# Design review: a minibinder against a bacterial GYD domain-containing protein

The binder covered a mostly helical surface of its target, a bacterial GYD domain-containing protein. Nonpolar side chains from several helices and a strand lay there among glutamines, serines and charged residues. The 70-residue minibinder met this surface with two helices.

Target sequence: MKIKILGVYSEDAVKGMKDSSYAARVQQIEAMGSQIDSKLIDCDFLGGDLDVCVTMEVPDWSTALGLKQVIQMSGVFEEIMFYPVVDLDTIIGTMNKFAGVYKAPGKES

Starting binder sequence: GEEEKEQLRQAIAALQAQLQANNAKMAELVKKLKEGPDNEIEVMKEYAGYFAENWSITDQIAAHEKKLAQ

Predicted complex (target, then binder):
Amino acid sequence: MKIKILGVYSEDAVKGMKDSSYAARVQQIEAMGSQIDSKLIDCDFLGGDLDVCVTMEVPDWSTALGLKQVIQMSGVFEEIMFYPVVDLDTIIGTMNKFAGVYKAPGKES
Amino acid sequence: GEEEKEQLRQAIAALQAQLQANNAKMAELVKKLKEGPDNEIEVMKEYAGYFAENWSITDQIAAHEKKLAQ
Repeated sequence: MKIKILGVYSEDAVKGMKDSSYAARVQQIEAMGSQIDSKLIDCDFLGGDLDVCVTMEVPDWSTALGLKQVIQMSGVFEEIMFYPVVDLDTIIGTMNKFAGVYKAPGKES
Repeated sequence: GEEEKEQLRQAIAALQAQLQANNAKMAELVKKLKEGPDNEIEVMKEYAGYFAENWSITDQIAAHEKKLAQ
């Protein structure tokens, strides 16, 4: 399955990157990915409130959450968020199955 | 000079050897986690330690490579 990893580097990680490079970040991610039957698809360094967006192919969501916990223990990130990439047409199909069943309080249709 | 560049190449080689050793340890820890160990949290913490160390090692290699290119 494909996931997005969004992160904010810790202050110490930012200080350590002073003379580093994009290639160093990619190498680290590729090495980690190979250990967990996962593949790096893309890595973008961002210019906003978030510092990085990593796209990976992982075997399952449990592998992704296990990786998240380990990365959180490492202290490299101040904040880290994992999101599954989802199929919108599948979501719309599910919504339509429930459209006639669910009614909000005080509303009929 | 060439002497400083040779010292940088040797430092890079030592850091690369450490990185490879750490990656091998991390792969062993992942295999151990798949077995469902009684000390799962300790194994995860050890992996996280290598992850953080490798983060620093890769930054140091990149810094030395940048100096070599000067």

All structures and binding effects described here came from prediction, and none from measurement. Each candidate carried one binder mutation and was compared with the current lead, initially the starting design.

## The polar rim and the flanks

The first candidate carried p.Asp59Asn, in the binder's second helix. Asp59 had packed against the target's Gly16, Met17 and Ser20, hydrogen bonded to Ser20 and formed a salt bridge with Arg25. With this mutation, the modelled complex seemed far more tightly bound, and the candidate became the current lead.

Asn59 hydrogen bonded to the target's Ser20, Arg25 and Gly16 backbone, though it no longer packed on Met17. An amide can donate a hydrogen bond to a backbone carbonyl, which a charged carboxylate cannot, and this probably outweighed the lost salt bridge. The binder's Phe51 also gained packing on target Gln28, and its Trp55 on target Ala13 and Met17, while its Met26 eased away from target Gln35.

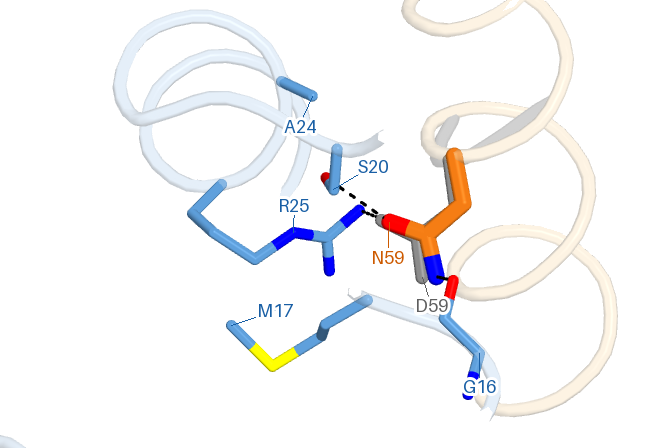
The p.Asp59Asn site with target Gly16, Met17, Ser20 and Arg25, showing the old side chain in gray, the new one in orange and target residues in blue. Dashes in these pictures mark polar contacts in a single prediction; some don't hold up in repeat predictions, and the text doesn't count them.

The mutation p.Lys45Gln replaced a second-helix lysine that only grazed the target's Met73. Predicted binding was essentially unaffected, and the current lead stayed. Glutamine made the same marginal contact, suggesting that the charge here mattered little.

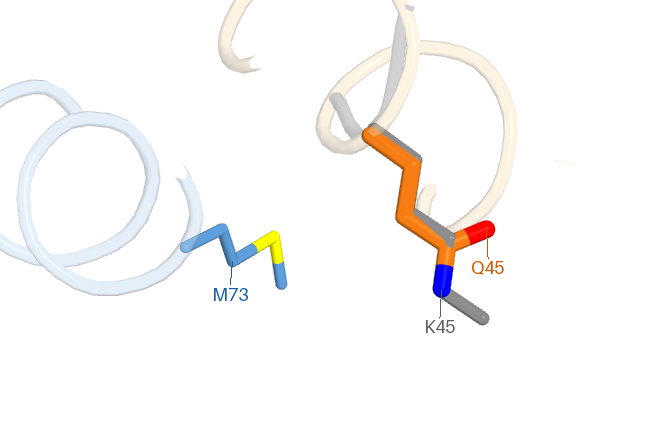
The p.Lys45Gln site beside target Met73.

In the first helix, p.Asn23Thr changed a residue whose side chain hydrogen bonded to the target's Gln35. The resulting candidate was predicted to be a much looser binder than the current lead. Thr23 bonded to Gln35 only through its backbone, and the binder's Thr58 lost its packing on target Ala24. The shorter, branched side chain probably could not reach as the amide had.

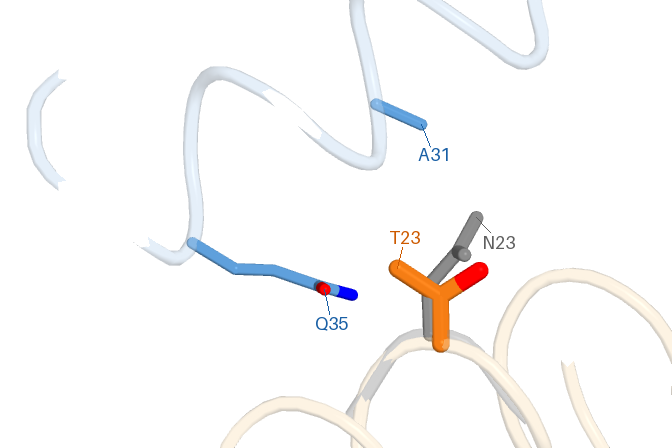
The p.Asn23Thr site with target Ala31 and Gln35.

One turn along, p.Met26Leu replaced a methionine that only brushed the target's Gln35. With leucine, the modelled complex seemed more loosely bound. Leu26 did pack on Gln35, so the contacts offered no clear explanation for the loss.

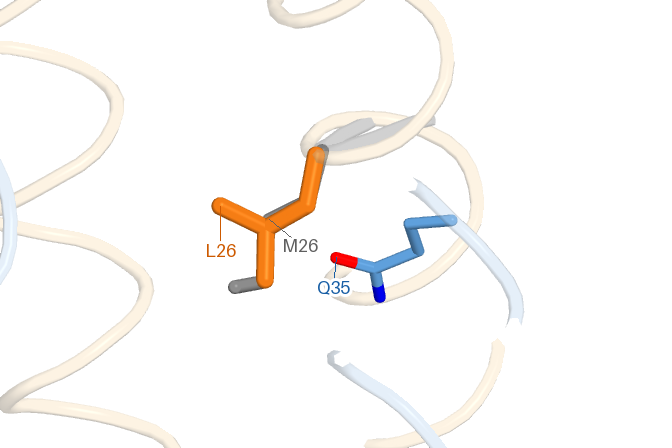
The p.Met26Leu site beside target Gln35.

## The middle of the binder's second helix

The next candidate, p.Ala48Leu, enlarged a residue that packed against the target's Val70, Met73 and Ser74. Predicted binding suffered badly. The complex could not be modelled with confidence, so no new contacts could be assigned. A plausible reading was that the helix lay too close to the target here to admit a leucine.

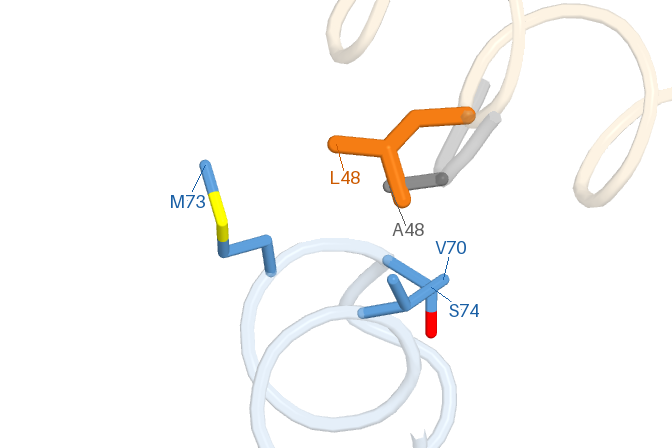
The p.Ala48Leu site with target Val70, Met73 and Ser74.

The mutation p.Asn54Arg altered a residue in only glancing contact with the target's Gln28. This candidate was expected to bind far more loosely than the current lead. Again, no reliable binding arrangement emerged. Arginine's length or positive charge may have been responsible, but the asparagine's slight contact did not explain so large an effect.

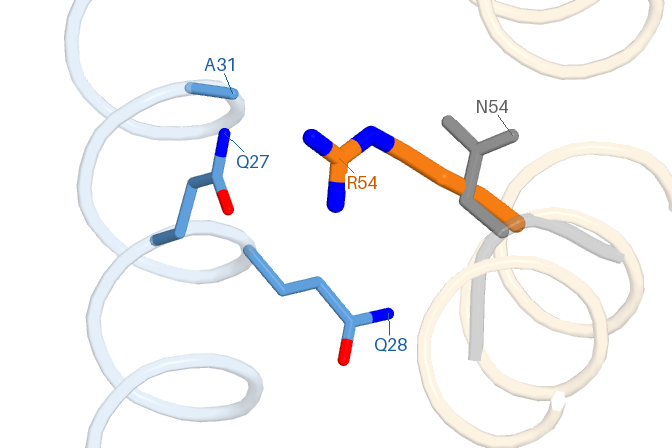
The p.Asn54Arg site with target Gln27, Gln28 and Ala31.

With p.Trp55Phe came a smaller aromatic side chain. Trp55 had packed against the target's Tyr9, Ala13, Met17, Arg25, Gln28 and Val76, with its backbone hydrogen bonded to Arg25. The modelled complex seemed more tightly bound, and this candidate, which retained p.Asp59Asn, became the current lead.

Phe55 kept all those contacts, and the binder's Asn59 gained packing on target Met17. The smaller ring probably fitted the largely nonpolar pocket more comfortably and let the neighbouring turn settle against the target.

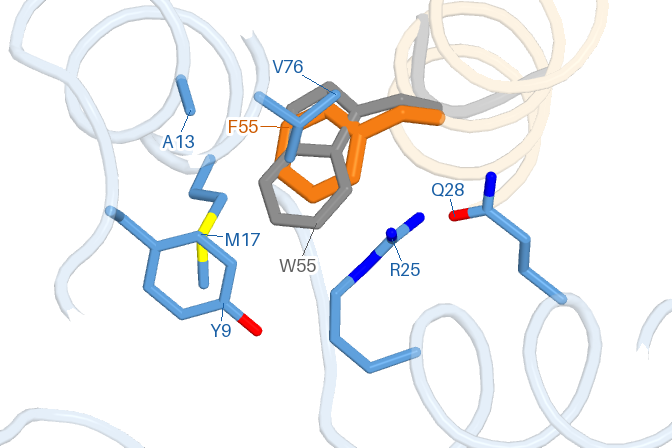
The p.Trp55Phe site with target Tyr9, Ala13, Met17, Arg25, Gln28 and Val76.

## Around the target's Gln35 and Val70

The mutation p.Asn23Thr was then tested on the new lead, where Asn23 still hydrogen bonded to the target's Gln35. Predicted binding suffered heavily. As before, only a backbone bond to Gln35 was present, and new packing between binder Ala63 and target Asp19 did not compensate. The repeat strengthened the inference that the amide side chain mattered.

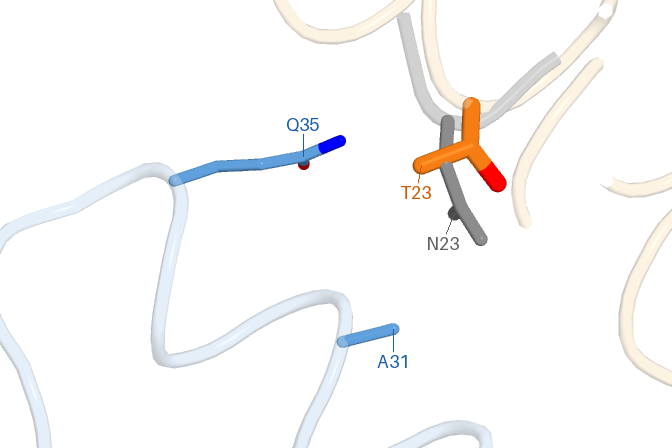
The p.Asn23Thr site in the Phe55 binder, with target Ala31 and Gln35.

The p.Met44Tyr candidate replaced a second-helix methionine lying across the target's Gln69, Val70 and Met73. It was predicted to be a looser binder than the current lead. Tyr44 kept Val70 and Met73 but lost Gln69, perhaps because a rigid ring could not follow the surface as a flexible chain did.

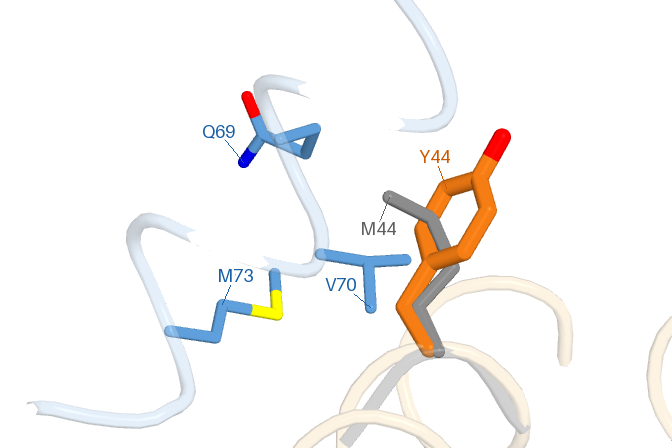
The p.Met44Tyr site with target Gln69, Val70 and Met73.

The mutation p.Phe51Tyr added a hydroxyl to a ring packed among the target's Gln28, Met32, Ile71, Ser74 and Val76, at a position whose backbone hydrogen bonded to Gln28. The modelled complex seemed about as tightly bound, and the current lead was kept. Tyr51 reproduced every contact. Its hydroxyl apparently fitted but formed no new bond to the target.

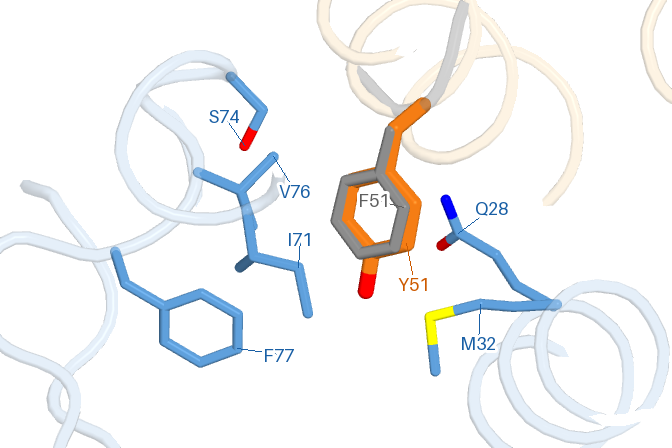
The p.Phe51Tyr site with target Gln28, Met32, Ile71, Ser74 and Val76.

Next, p.Ala48Thr revisited the alanine facing the target's Val70, Met73 and Ser74. Predicted binding suffered sharply. Thr48 kept that packing and added a hydrogen bond to the Val70 backbone, while binder Met26 regained packing on target Gln35. However, binder Met44 lost its contact with Val70. Together with the leucine result, this suggested that even modest extra bulk disturbed the fit, although threonine's poor helix propensity may also have contributed.

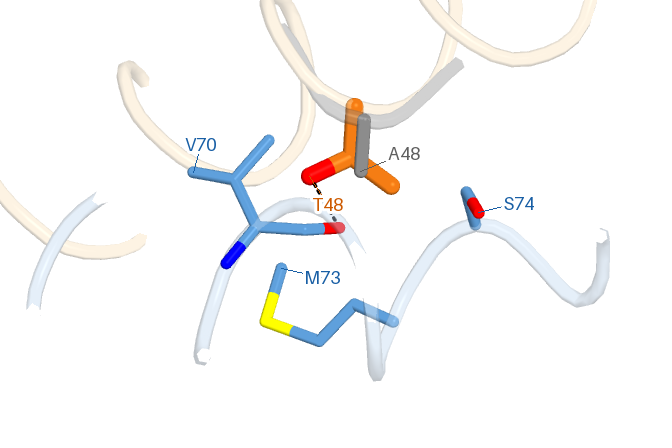
The p.Ala48Thr site with target Val70, Met73 and Ser74.

In p.Asn23Phe, an aromatic ring took the place of the amide bonded to the target's Gln35. This candidate was predicted to bind much more loosely than the current lead. Phe23 packed on target Ala31 but, like threonine, bonded to Gln35 only through its backbone. Nonpolar contact appeared to be no substitute for the side-chain hydrogen bond.

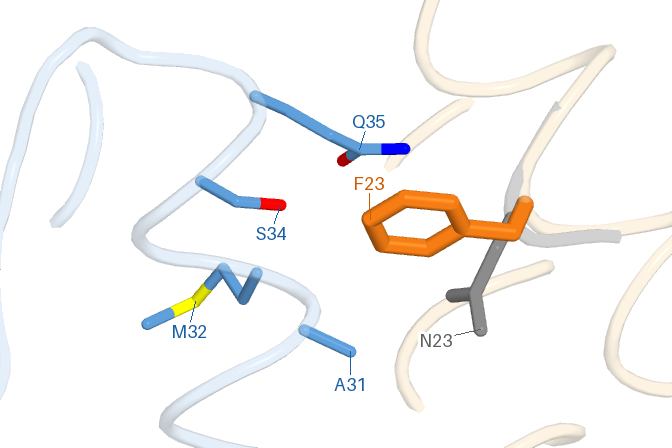
The p.Asn23Phe site with target Ala31, Met32, Ser34 and Gln35.

## The target's Ser20 loop and Gln35 edge

The mutation p.Asn59Phe replaced the amide that hydrogen bonded to the target's Gly16 backbone, Ser20 and Arg25 and packed on Gly16, Met17 and Ser20. With phenylalanine, the complex seemed far more loosely bound in prediction, and its arrangement was too uncertain to interpret. The ring could make none of those hydrogen bonds and was probably too large. Taken with the original aspartate, this pointed to a site suited to a compact, neutral, polar residue.

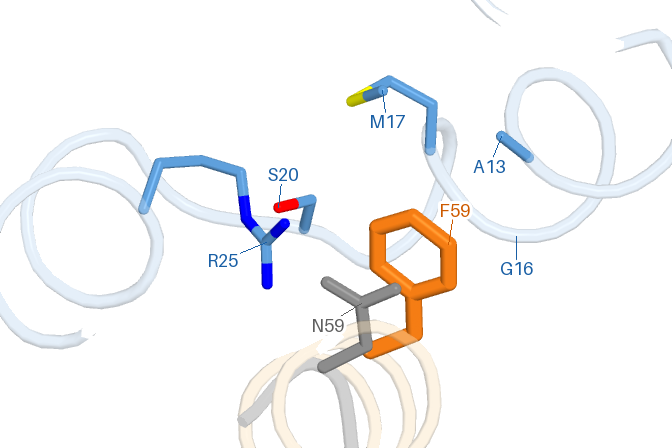
The p.Asn59Phe site with target Ala13, Gly16, Met17, Ser20 and Arg25.

The p.Tyr47Leu candidate altered a second-helix tyrosine that packed on the target's Val70 and hydrogen bonded to its Gln35. Predicted binding suffered. Leu47 kept the packing but could not make the bond, and binder Asn23 also traded its side-chain bond to Gln35 for a backbone one. Binder Phe55 lost contact with target Gln28, while binder Lys45 gained packing on target Met73. The tyrosine may have helped hold Gln35 in position for Asn23.

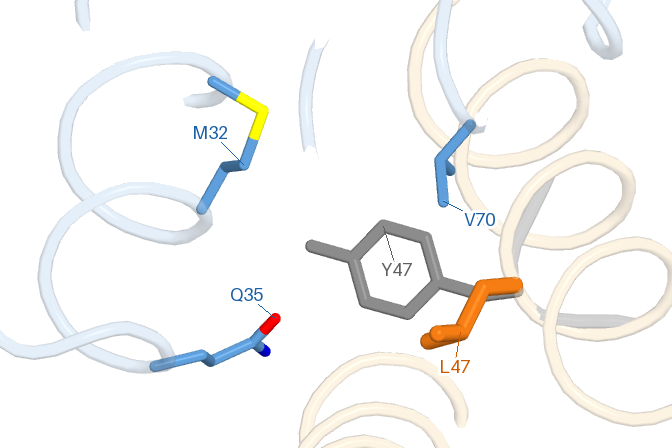
The p.Tyr47Leu site with target Met32, Gln35 and Val70.

Near the end of the second helix, p.Ala62Leu enlarged a residue resting on the target's Ser20. The result was predicted to be a far looser binder than the current lead. Leu62 spread across target Asp19, Ser20 and Ser21, and binder Ala63 reached Asp19. Elsewhere, the binder lost Asn23's hydrogen bond to target Gln35, Phe51's packing on target Gln28 and Phe55's backbone bond to target Arg25. The added bulk probably levered the binder out of position, so that local gains came at the cost of distant contacts.

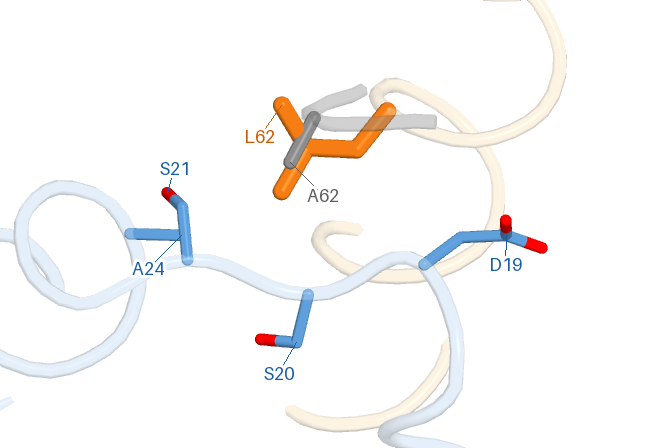
The p.Ala62Leu site with target Asp19, Ser20, Ser21 and Ala24.

The mutation p.Thr58Asp put a negative charge where threonine packed on the target's Ala24 and hydrogen bonded to its Arg25. The modelled complex seemed much more loosely bound. Asp58 formed no salt bridge and only skimmed target Ala24, Arg25, Gln27 and Gln28. Binder Asn59 lost packing on target Met17 and Ser20, and binder Lys66 lost its bond to the target's Asp19 backbone, although binder Ala63 gained contact with Asp19. Threonine's methyl and hydroxyl probably supplied a fit that a carboxylate could not match.

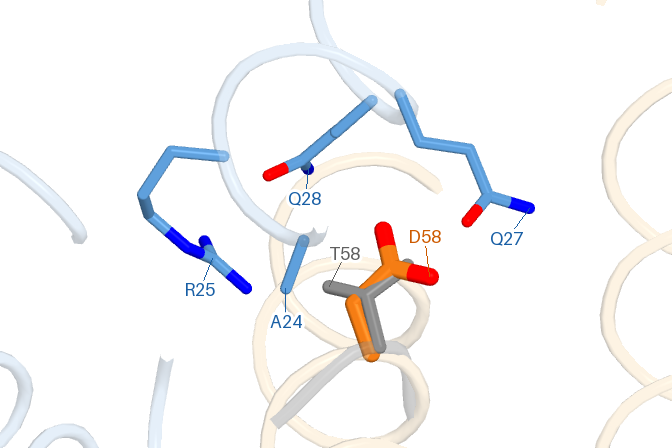
The p.Thr58Asp site with target Ala24, Arg25, Gln27 and Gln28.

The p.Met26His candidate returned to the first-helix methionine at the fringe of the target's Gln35. Predicted binding suffered greatly. His26 both packed on Gln35 and hydrogen bonded to it, so the contacts again left the result unexplained. Since leucine had also added contact and fared worse, methionine may have mattered for the binder's own packing.

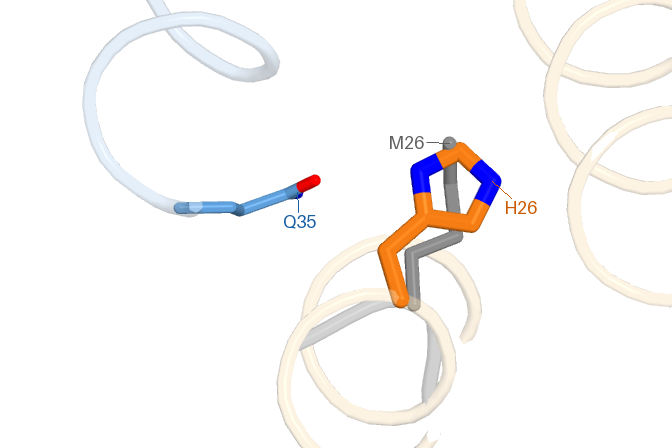
The p.Met26His site beside target Gln35.

## What this surface wanted from a binder

The best design overall carried p.Asp59Asn and p.Trp55Phe. It was predicted to bind far better than the starting design, with a confidently modelled interface.

Final binder sequence: GEEEKEQLRQAIAALQAQLQANNAKMAELVKKLKEGPDNEIEVMKEYAGYFAENFSITNQIAAHEKKLAQ

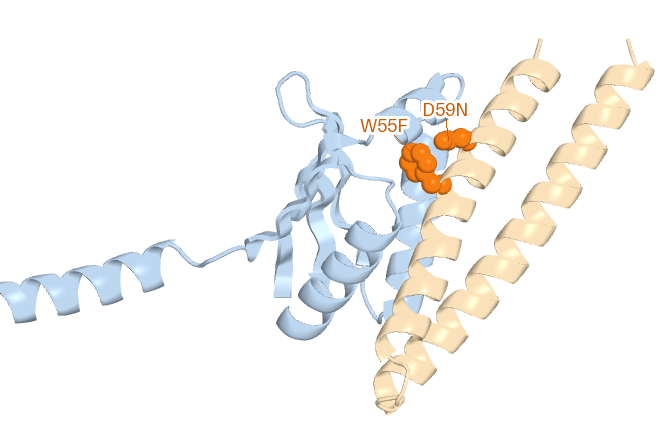
The final complex, with the target in pale blue, the binder in pale orange and the side chains that differ from the start as orange spheres.

The predictions favored an aromatic core on the binder's second helix. Phenylalanine did better than tryptophan at position 55, in the pocket lined by target Tyr9, Met17 and Val76, while phenylalanine and tyrosine served equally at 51. Flexible Met44 and small Ala48 suited the target's Val70 and Met73, and small Ala62 suited its Ser20 loop.

Around that core, the predictions favored neutral hydrogen-bonding side chains: binder Asn59 and Thr58 near target Arg25, and binder Asn23 and Tyr47 at target Gln35. Binder Met26 and Asn54 were best left alone despite their slight contacts, whereas position 45 accepted glutamine. The binder's Val30, Ala52 and Lys66, and the salt bridge from its Lys34 to target Asp37, also contributed contacts but went untested.

The predictions argued against extra bulk at binder positions 48, 59 and 62, against aspartate at 58 or 59 despite the nearby arginine, and against giving up the side-chain bonds to target Gln35. They favored preserving the fit of the whole interface over adding contacts at any one position.